The target is the bacterial peptide methionine sulfoxide reductase MsrB.

Target sequence: MKGKDKIIRTEQEWKNILTPEQYTILREKGTERPFTGKYDLFFEPGTYVCAGCGHELFISDSKFNSGCGWPAFDAPVEKSAIEYKKDKGFGMMRVEILCSNCGGHLGHVFNDGPTETGERYCVNSASLNFKEEETKE

Starting nanobody binder, numbered sequentially along the chain: QVQLQESGGGLVQAGGSLRLSCAGSGRSISIYDMAWFRQAPGKEREFVSSIDPAGRETVYRDSVKGRFTIARDNAANAVYLQMNSLKPEDTAVYYCAAGDYITLRGYWGQGTQVTVSS

Computed backbone of the complex, before any changes:
Amino acid sequence: MKGKDKIIRTEQEWKNILTPEQYTILREKGTERPFTGKYDLFFEPGTYVCAGCGHELFISDSKFNSGCGWPAFDAPVEKSAIEYKKDKGFGMMRVEILCSNCGGHLGHVFNDGPTETGERYCVNSASLNFKEEETKE
Amino acid sequence: QVQLQESGGGLVQAGGSLRLSCAGSGRSISIYDMAWFRQAPGKEREFVSSIDPAGRETVYRDSVKGRFTIARDNAANAVYLQMNSLKPEDTAVYYCAAGDYITLRGYWGQGTQVTVSS
């Protein structure tokens, strides 16, 4: 692995394994339209992994209904799963969040969250795959 | 920040039609994706339809495709939901929502009741 456990692929390799929508979001830093993502109002128990590389990013216990039009989480599985970068787009400063394993764009984090963490991770559904919880103990 | 107010709900017979309106105030809605959601008693709120800022791309929940039409009029600062061929299962409170692409926040109206009698 290179860097901080990052996967390195060419953009053509990424195009071969990602759908056009996933590529636009994960690699070109796009944002999906609000309200339409498959995980926006999705609250099944399980784990959310990076759609590009399968790295575990969030669990359903951290997911909440923010009313924002995108999937929202109050914490990642661990802080090291996420890479954080300043983003000065749109004439304001936001904090971009990326998969620490492959560098795929996930969305942004804000410090206006309603839970104990105070954080709101707004994540594109196209950046995630869901792994259903198979057994509860 | 934008404020949203729904109107046009009411009681209607199955097979009938209603047109919901969502009036924006305080700020132009022209920069927002706009959506309709609905929530029946004891059920989860669910997506109905959305429309992009320019009005070029629309999305519909499968169960309403062909029966419901979303439209926007940015000059009037309003969004509409034309609901045709209504069924009892369409009974719900209908909410208008706006999505802010920059702050990734949503804004919601208070809702309007739609009741479809069999």

All structures and binding outcomes here are computed predictions, not measurements.

## Mutant 1

The binder's CDR2 residue Ser50 only grazes the target's Thr36. What does p.Ser50Trp do?

Result: It is predicted to stabilize the complex, and this mutant becomes the template, the design on which further edits build. Trp50 packs against target Arg33, Phe35 and Thr36, although binder Phe47 loses contact with Phe35. The broad indole probably covers loop surface that serine cannot reach.

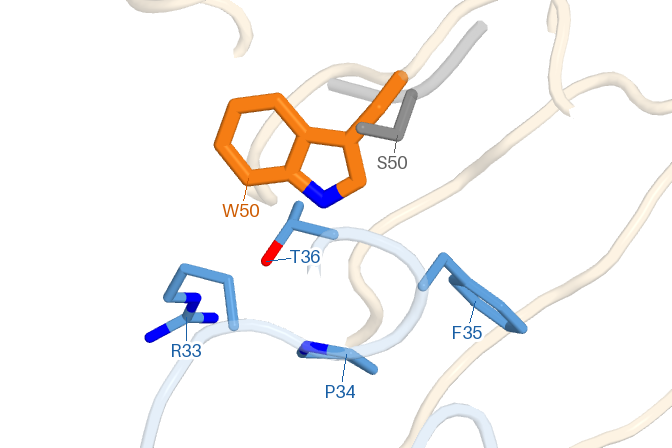
Binder edit p.Ser50Trp beside target Arg33, Pro34, Phe35 and Thr36, with the old side chain gray, the new one orange and target residues blue. The close-ups each come from a single predicted structure, whose polar contacts are dashed; some don't hold up in repeat predictions, and the text doesn't count them.

## Mutant 2

In CDR3, Gly99 lightly brushes target Pro34 and Phe35. How does p.Gly99Ala fare?

Result: The mutant is predicted to bind worse, so Gly99 stays. Ala99 packs on target Pro34, Phe35 and Trp70, and binder Tyr101 also reaches Trp70. These gains do not explain the decline; the loop may need glycine's flexibility or small size.

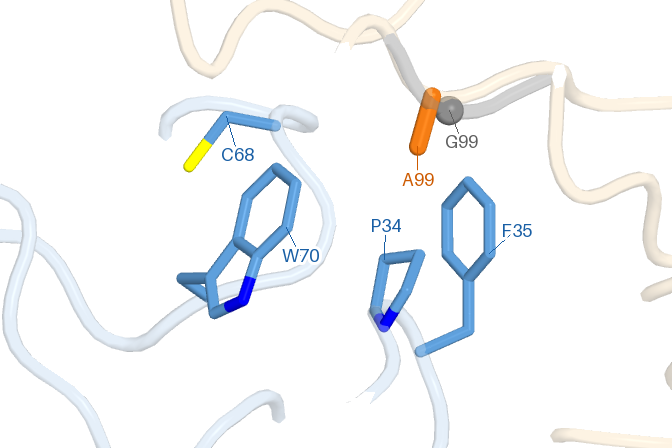
Edit p.Gly99Ala near target Pro34, Phe35, Cys68 and Trp70.

## Mutant 3

In CDR3, Tyr101 packs on target Thr31 and Arg33 and hydrogen-bonds to the Thr31 backbone. Leu104 contacts target Trp70, His108, Phe110 and Cys122, with a backbone hydrogen bond to Arg120, while Gly106 skims Gly67 and Cys68. What follows from combining p.Tyr101Thr, p.Leu104Trp and p.Gly106Ala?

Result: Predicted binding is better, and all three edits enter the template. Thr101 rests on target Pro34 and Trp70, and Ala106 on Phe35 and Cys68. Trp104 keeps leucine's contacts, adds target Thr31, Gly107, Val123 and Asn124, and hydrogen-bonds to His108. Fuller packing of this aromatic-rich pocket may help, but no edit can be credited alone.

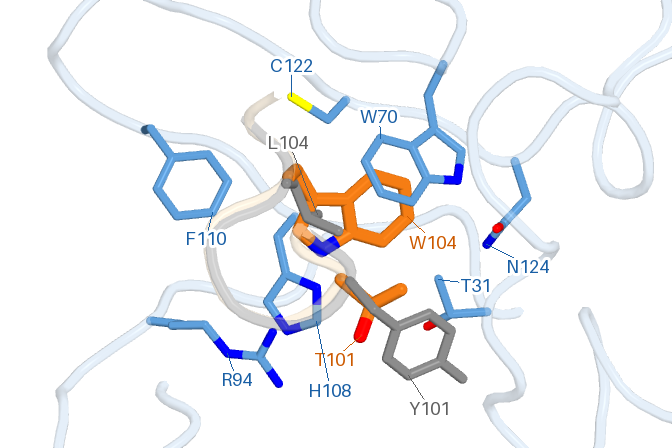
Edits p.Leu104Trp and p.Tyr101Thr among target Thr31, Trp70, His108, Phe110 and Cys122.

## Mutant 4

CDR2's Pro53 hardly meets target Arg33, and Thr101 lies on Pro34 and Trp70. CDR3's Arg105 forms a salt bridge with target Asp112 while packing against the like-charged Arg120. How do p.Pro53Ile, p.Thr101His and p.Arg105Gln act together?

Result: They are predicted to destabilize the complex and are dropped. Ile53 remains marginal, His101 loses target Pro34, and Gln105 offers Asp112 a neutral hydrogen bond. Binder Trp50 gains a hydrogen bond to the Pro34 backbone, and Thr103 meets target Met92. The lost packing or charge pairing may outweigh those gains.

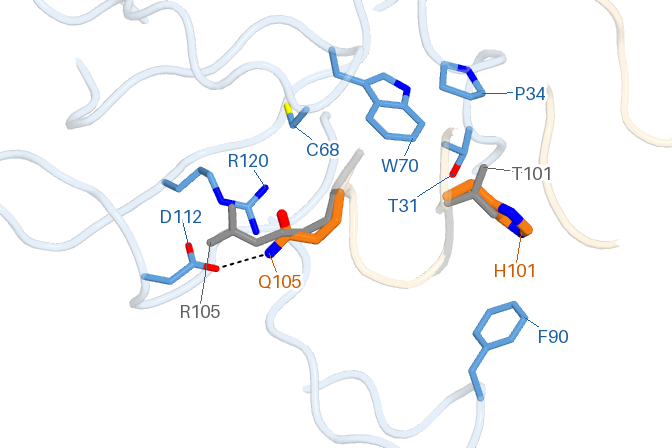
Edits p.Thr101His and p.Arg105Gln near target Pro34, Trp70, Asp112 and Arg120.

## Mutant 5

Thr103, in CDR3, makes a backbone hydrogen bond to target Arg120. What is the effect of p.Thr103Arg?

Result: This mutant is predicted to bind better and becomes the template. Arg103 keeps the same bond and gains no clear partner, so its contacts leave the improvement unexplained.

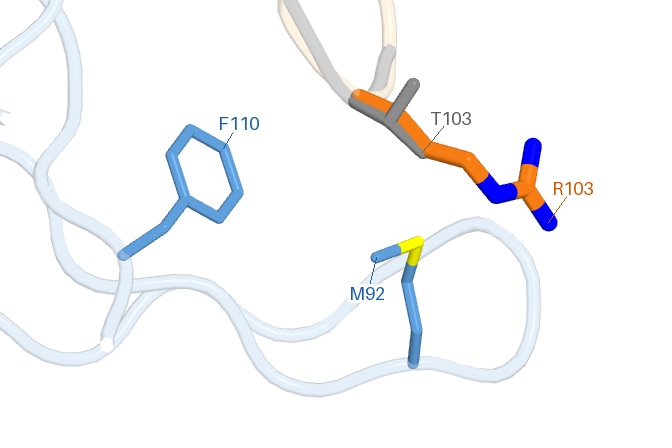
Edit p.Thr103Arg near target Met92 and Phe110.

## Mutant 6

Binder Trp104 fills the pocket around target Trp70, Phe110 and Cys122 and hydrogen-bonds to His108. What happens with p.Trp104Lys?

Result: The complex is predicted to be destabilized, and Trp104 is retained. Lys104 keeps those contacts but loses target Gly107, Val123, Asn124 and the packing on His108. A slender chain probably fills the pocket less well, and its positive charge near target Arg94 may add repulsion.

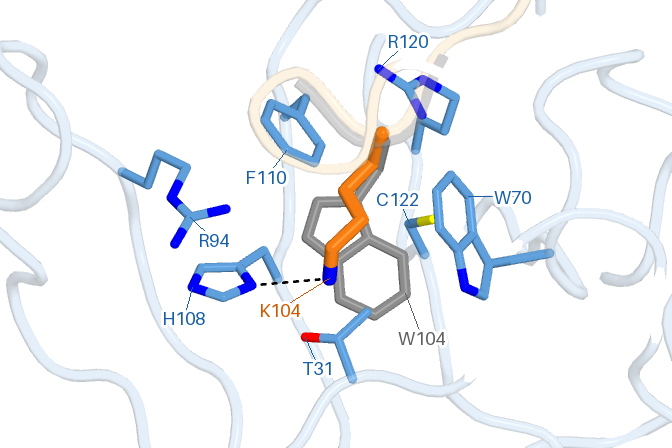
Edit p.Trp104Lys among target Trp70, Arg94, His108, Phe110 and Cys122.

## Mutant 7

Ala98, early in CDR3, makes only faint contact with target Phe35. How does p.Ala98Phe change things?

Result: Far worse binding is predicted, so the template stands. Phe98 still scarcely meets Phe35. Binder Trp108 gains contact with that ring, but Phe37 loses target Leu41 and Thr101 loses target Pro34. The added bulk may displace neighbors without supplying useful packing.

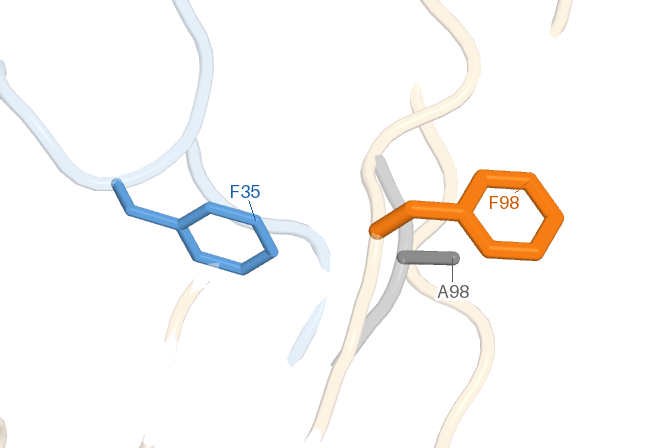
Edit p.Ala98Phe beside target Phe35.

## Mutant 8

The binder's Trp104 reaches across its pocket to target Thr31, His108 and Val123. What comes of p.Trp104Gln?

Result: The edit is predicted to destabilize the complex and is discarded. Gln104 keeps only target Trp70, Phe110, Cys122 and the backbone bond to Arg120, and binder Thr101 slips off Pro34. Since glutamine is neutral, this suggests that the ring's size and shape matter apart from charge.

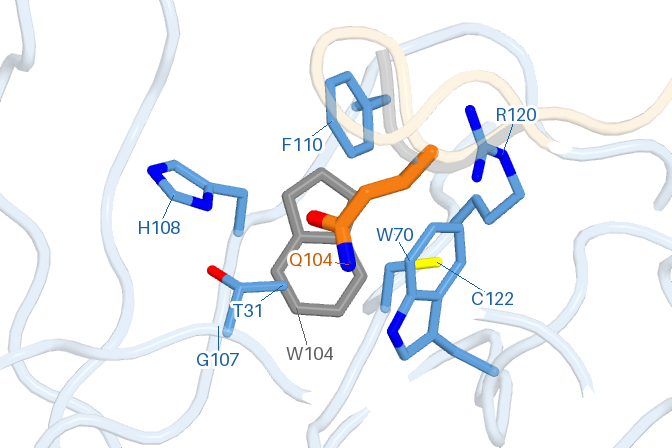
Edit p.Trp104Gln among target Thr31, Trp70, His108, Phe110 and Cys122.

## Mutant 9

CDR3's Asp100 has just a glancing contact with target Trp70. What does p.Asp100Ala do?

Result: The mutant is predicted to bind far worse, and Asp100 stays. The binder cannot be placed reliably, so new contacts are unknown. Aspartate might support the loop's shape, since its target contact alone does not explain the loss.

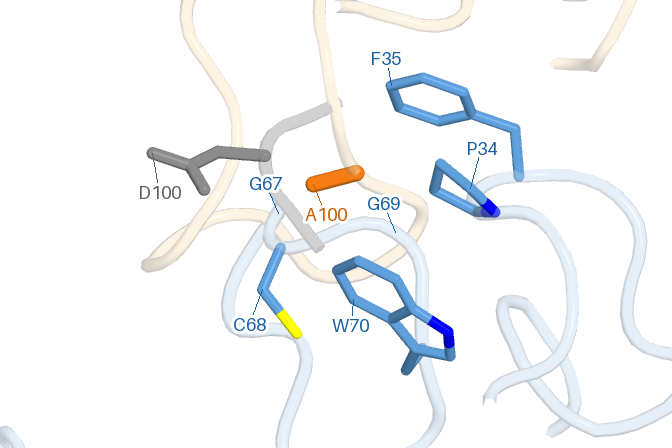
Edit p.Asp100Ala, overlaid on the template's pose, near target Phe35, Cys68 and Trp70.

## Mutant 10

Binder Gly99 still sits at the edge of target Pro34 and Phe35. What is the outcome of p.Gly99Ser?

Result: A large destabilization is predicted, and the edit is rejected. Ser99 packs on both residues, and binder Ile102 meets target Met92. Target Arg33 switches its salt bridge from binder Asp33 to Glu57. As with alanine, even a small side chain may disturb the loop's fit.

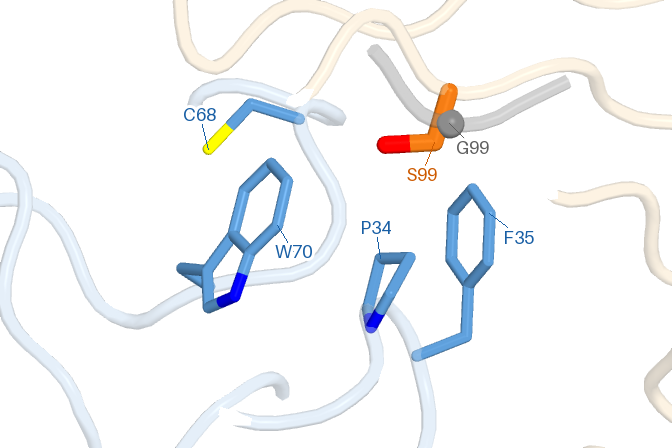
Edit p.Gly99Ser near target Pro34, Phe35, Cys68 and Trp70.

## Mutant 11

Binder Thr101 lies against target Pro34 and Trp70. How does p.Thr101Trp compare?

Result: It is predicted to bind worse, leaving Thr101 in place. Trp101 keeps target Trp70 and reaches Thr31 and Phe90 but, like His101, gives up Pro34. Compact threonine may suit this space better than a ring.

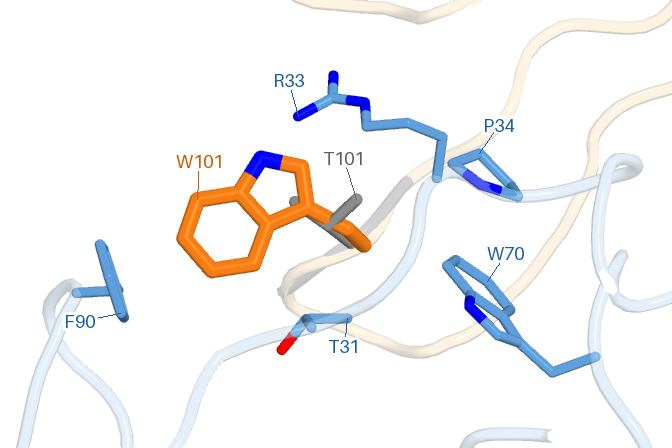
Edit p.Thr101Trp among target Thr31, Pro34, Trp70 and Phe90.

## Mutant 12

In CDR1, Asp33 forms a salt bridge with target Arg33 and packs on Pro34, while Ala35 touches target Phe35. CDR3's Ala106 contacts target Phe35 and Cys68. What do p.Asp33Trp, p.Ala35Ile and p.Ala106Phe do together?

Result: They are predicted to destabilize the complex greatly, and none is kept. No dependable pose emerges. Crowding around target Phe35 and loss of the acidic group are plausible causes, but they cannot be separated.

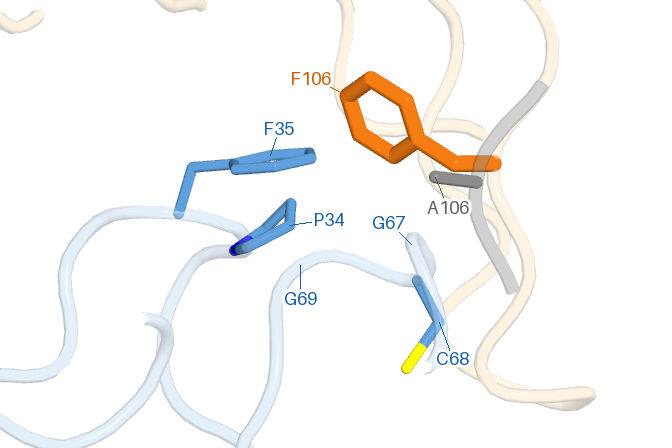
Edit p.Ala106Phe near target Pro34, Phe35, Gly67 and Cys68.

## Mutant 13

Binder Asp33 again pairs with target Arg33, and Ala35 and Ala106 both touch target Phe35. What about p.Asp33Glu, p.Ala35Leu and p.Ala106Glu?

Result: Predicted binding is far worse, with an uncertain pose, and the template is unchanged. Keeping a negative charge at binder position 33 is not enough in this combination. All three side chains grow, so crowding is again possible.

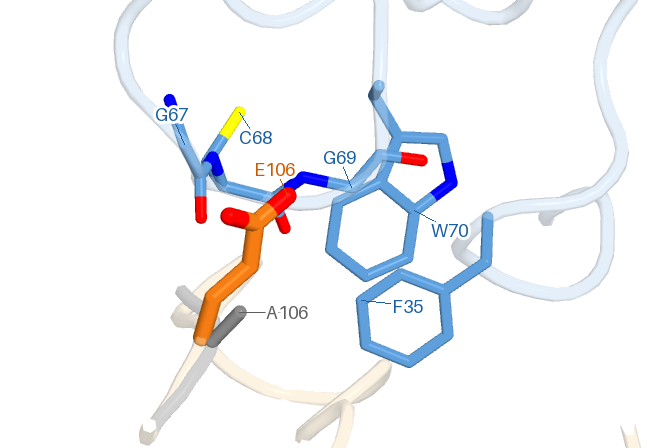
Edit p.Ala106Glu, overlaid on the template's pose, near target Phe35, Cys68 and Trp70.

## Mutant 14

Binder Asp33 bridges to target Arg33, and Gly99 grazes Pro34 and Phe35. In the current template, Arg105 only skirts target Cys68, Trp70, Asp112 and Arg120. How do p.Asp33Ala, p.Gly99Ala and p.Arg105Lys fare?

Result: This mutant is predicted to bind far worse and is set aside. Ala33 has no stable target contact, and binder Glu57 takes over the bridge to Arg33. Ala99 packs on target Pro34 and Phe35, and binder Trp108 meets Phe35. Lys105 pairs with target Asp112 but lies against the positive Arg120. Ala99, unfavorable alone on an earlier template, probably contributes, as may the loss of Asp33.

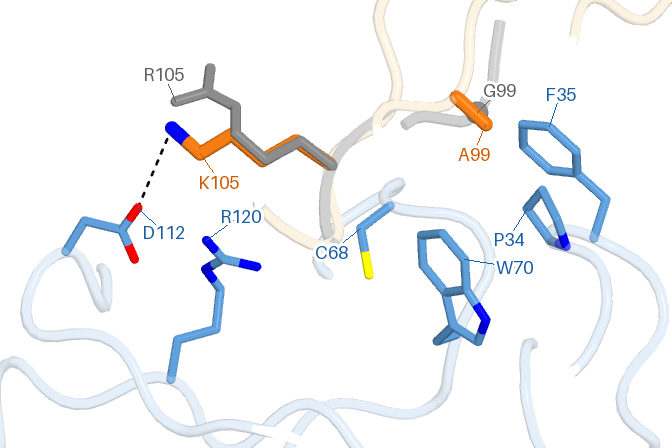
Edits p.Arg105Lys and p.Gly99Ala near target Pro34, Phe35, Asp112 and Arg120.

## Mutant 15

Binder Trp104 packs from target Trp70 across to Asn124 and hydrogen-bonds to His108. What follows from p.Trp104Ala?

Result: The complex is predicted to be strongly destabilized, so Trp104 remains. Ala104 keeps only target Trp70, Phe110, Cys122 and the backbone bond to Arg120. A methyl group probably leaves much of the pocket empty, consistent with a larger predicted loss than for lysine or glutamine.

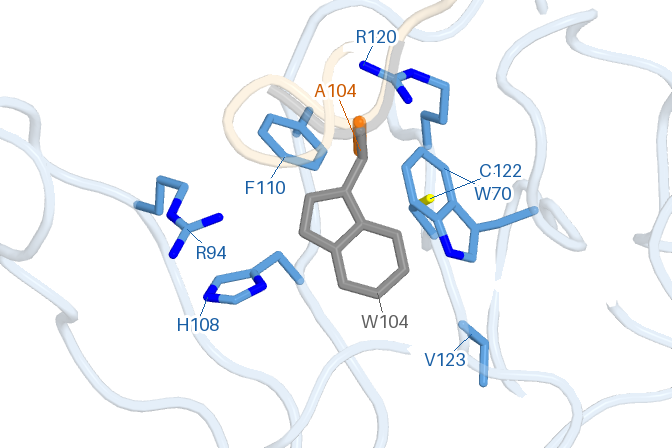
Edit p.Trp104Ala among target Trp70, His108, Phe110, Cys122 and Val123.

## The final design

Mutant 5 is the best overall, carrying p.Ser50Trp, p.Tyr101Thr, p.Thr103Arg, p.Leu104Trp and p.Gly106Ala. It is predicted to bind far better than the starting nanobody, with a confidently modelled interface.

Final sequence: QVQLQESGGGLVQAGGSLRLSCAGSGRSISIYDMAWFRQAPGKEREFVSWIDPAGRETVYRDSVKGRFTIARDNAANAVYLQMNSLKPEDTAVYYCAAGDTIRWRAYWGQGTQVTVSS

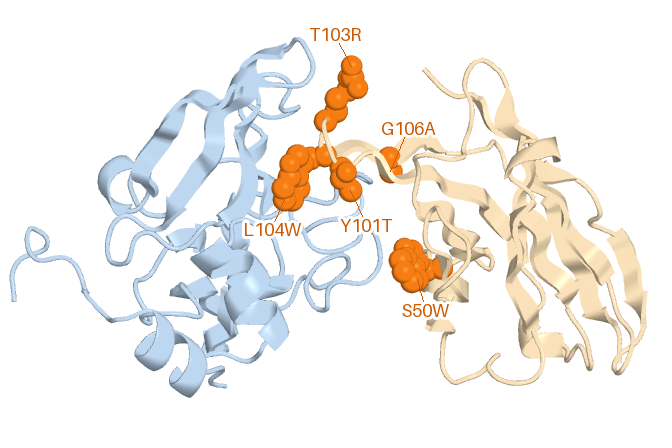
The final complex, with the target pale blue, the binder pale orange and side chains that differ from the start as orange spheres.

## What the target wants

The predictions favor large aromatic side chains at two binder positions. Trp104 fills the pocket lined by target Trp70, His108, Phe110 and Cys122, while Trp50 covers target Arg33, Phe35 and Thr36.

Around target Pro34 and Phe35, they favor small binder residues: glycine at 99, alanine at 98, threonine at 101 and, on evidence from combined edits only, alanine at 35 and 106. Binder Phe37 and Ala97 complete the packing on Phe35.

The favored design also keeps Asp33 paired with target Arg33 and Ile102 against target Phe90. Backbone hydrogen bonds link binder residue 102 to target Arg94 and residues 103 and 104 to Arg120, while binder Trp108 bonds to the target's Gly67 backbone. Asp100 and Arg103 are preferred for reasons their contacts do not reveal.

The predictions argue against shrinking Trp104, adding a side chain at 99, placing bulky rings at 98 or 101, or stripping Asp100 to alanine. Extra contacts alone do not ensure better predicted binding.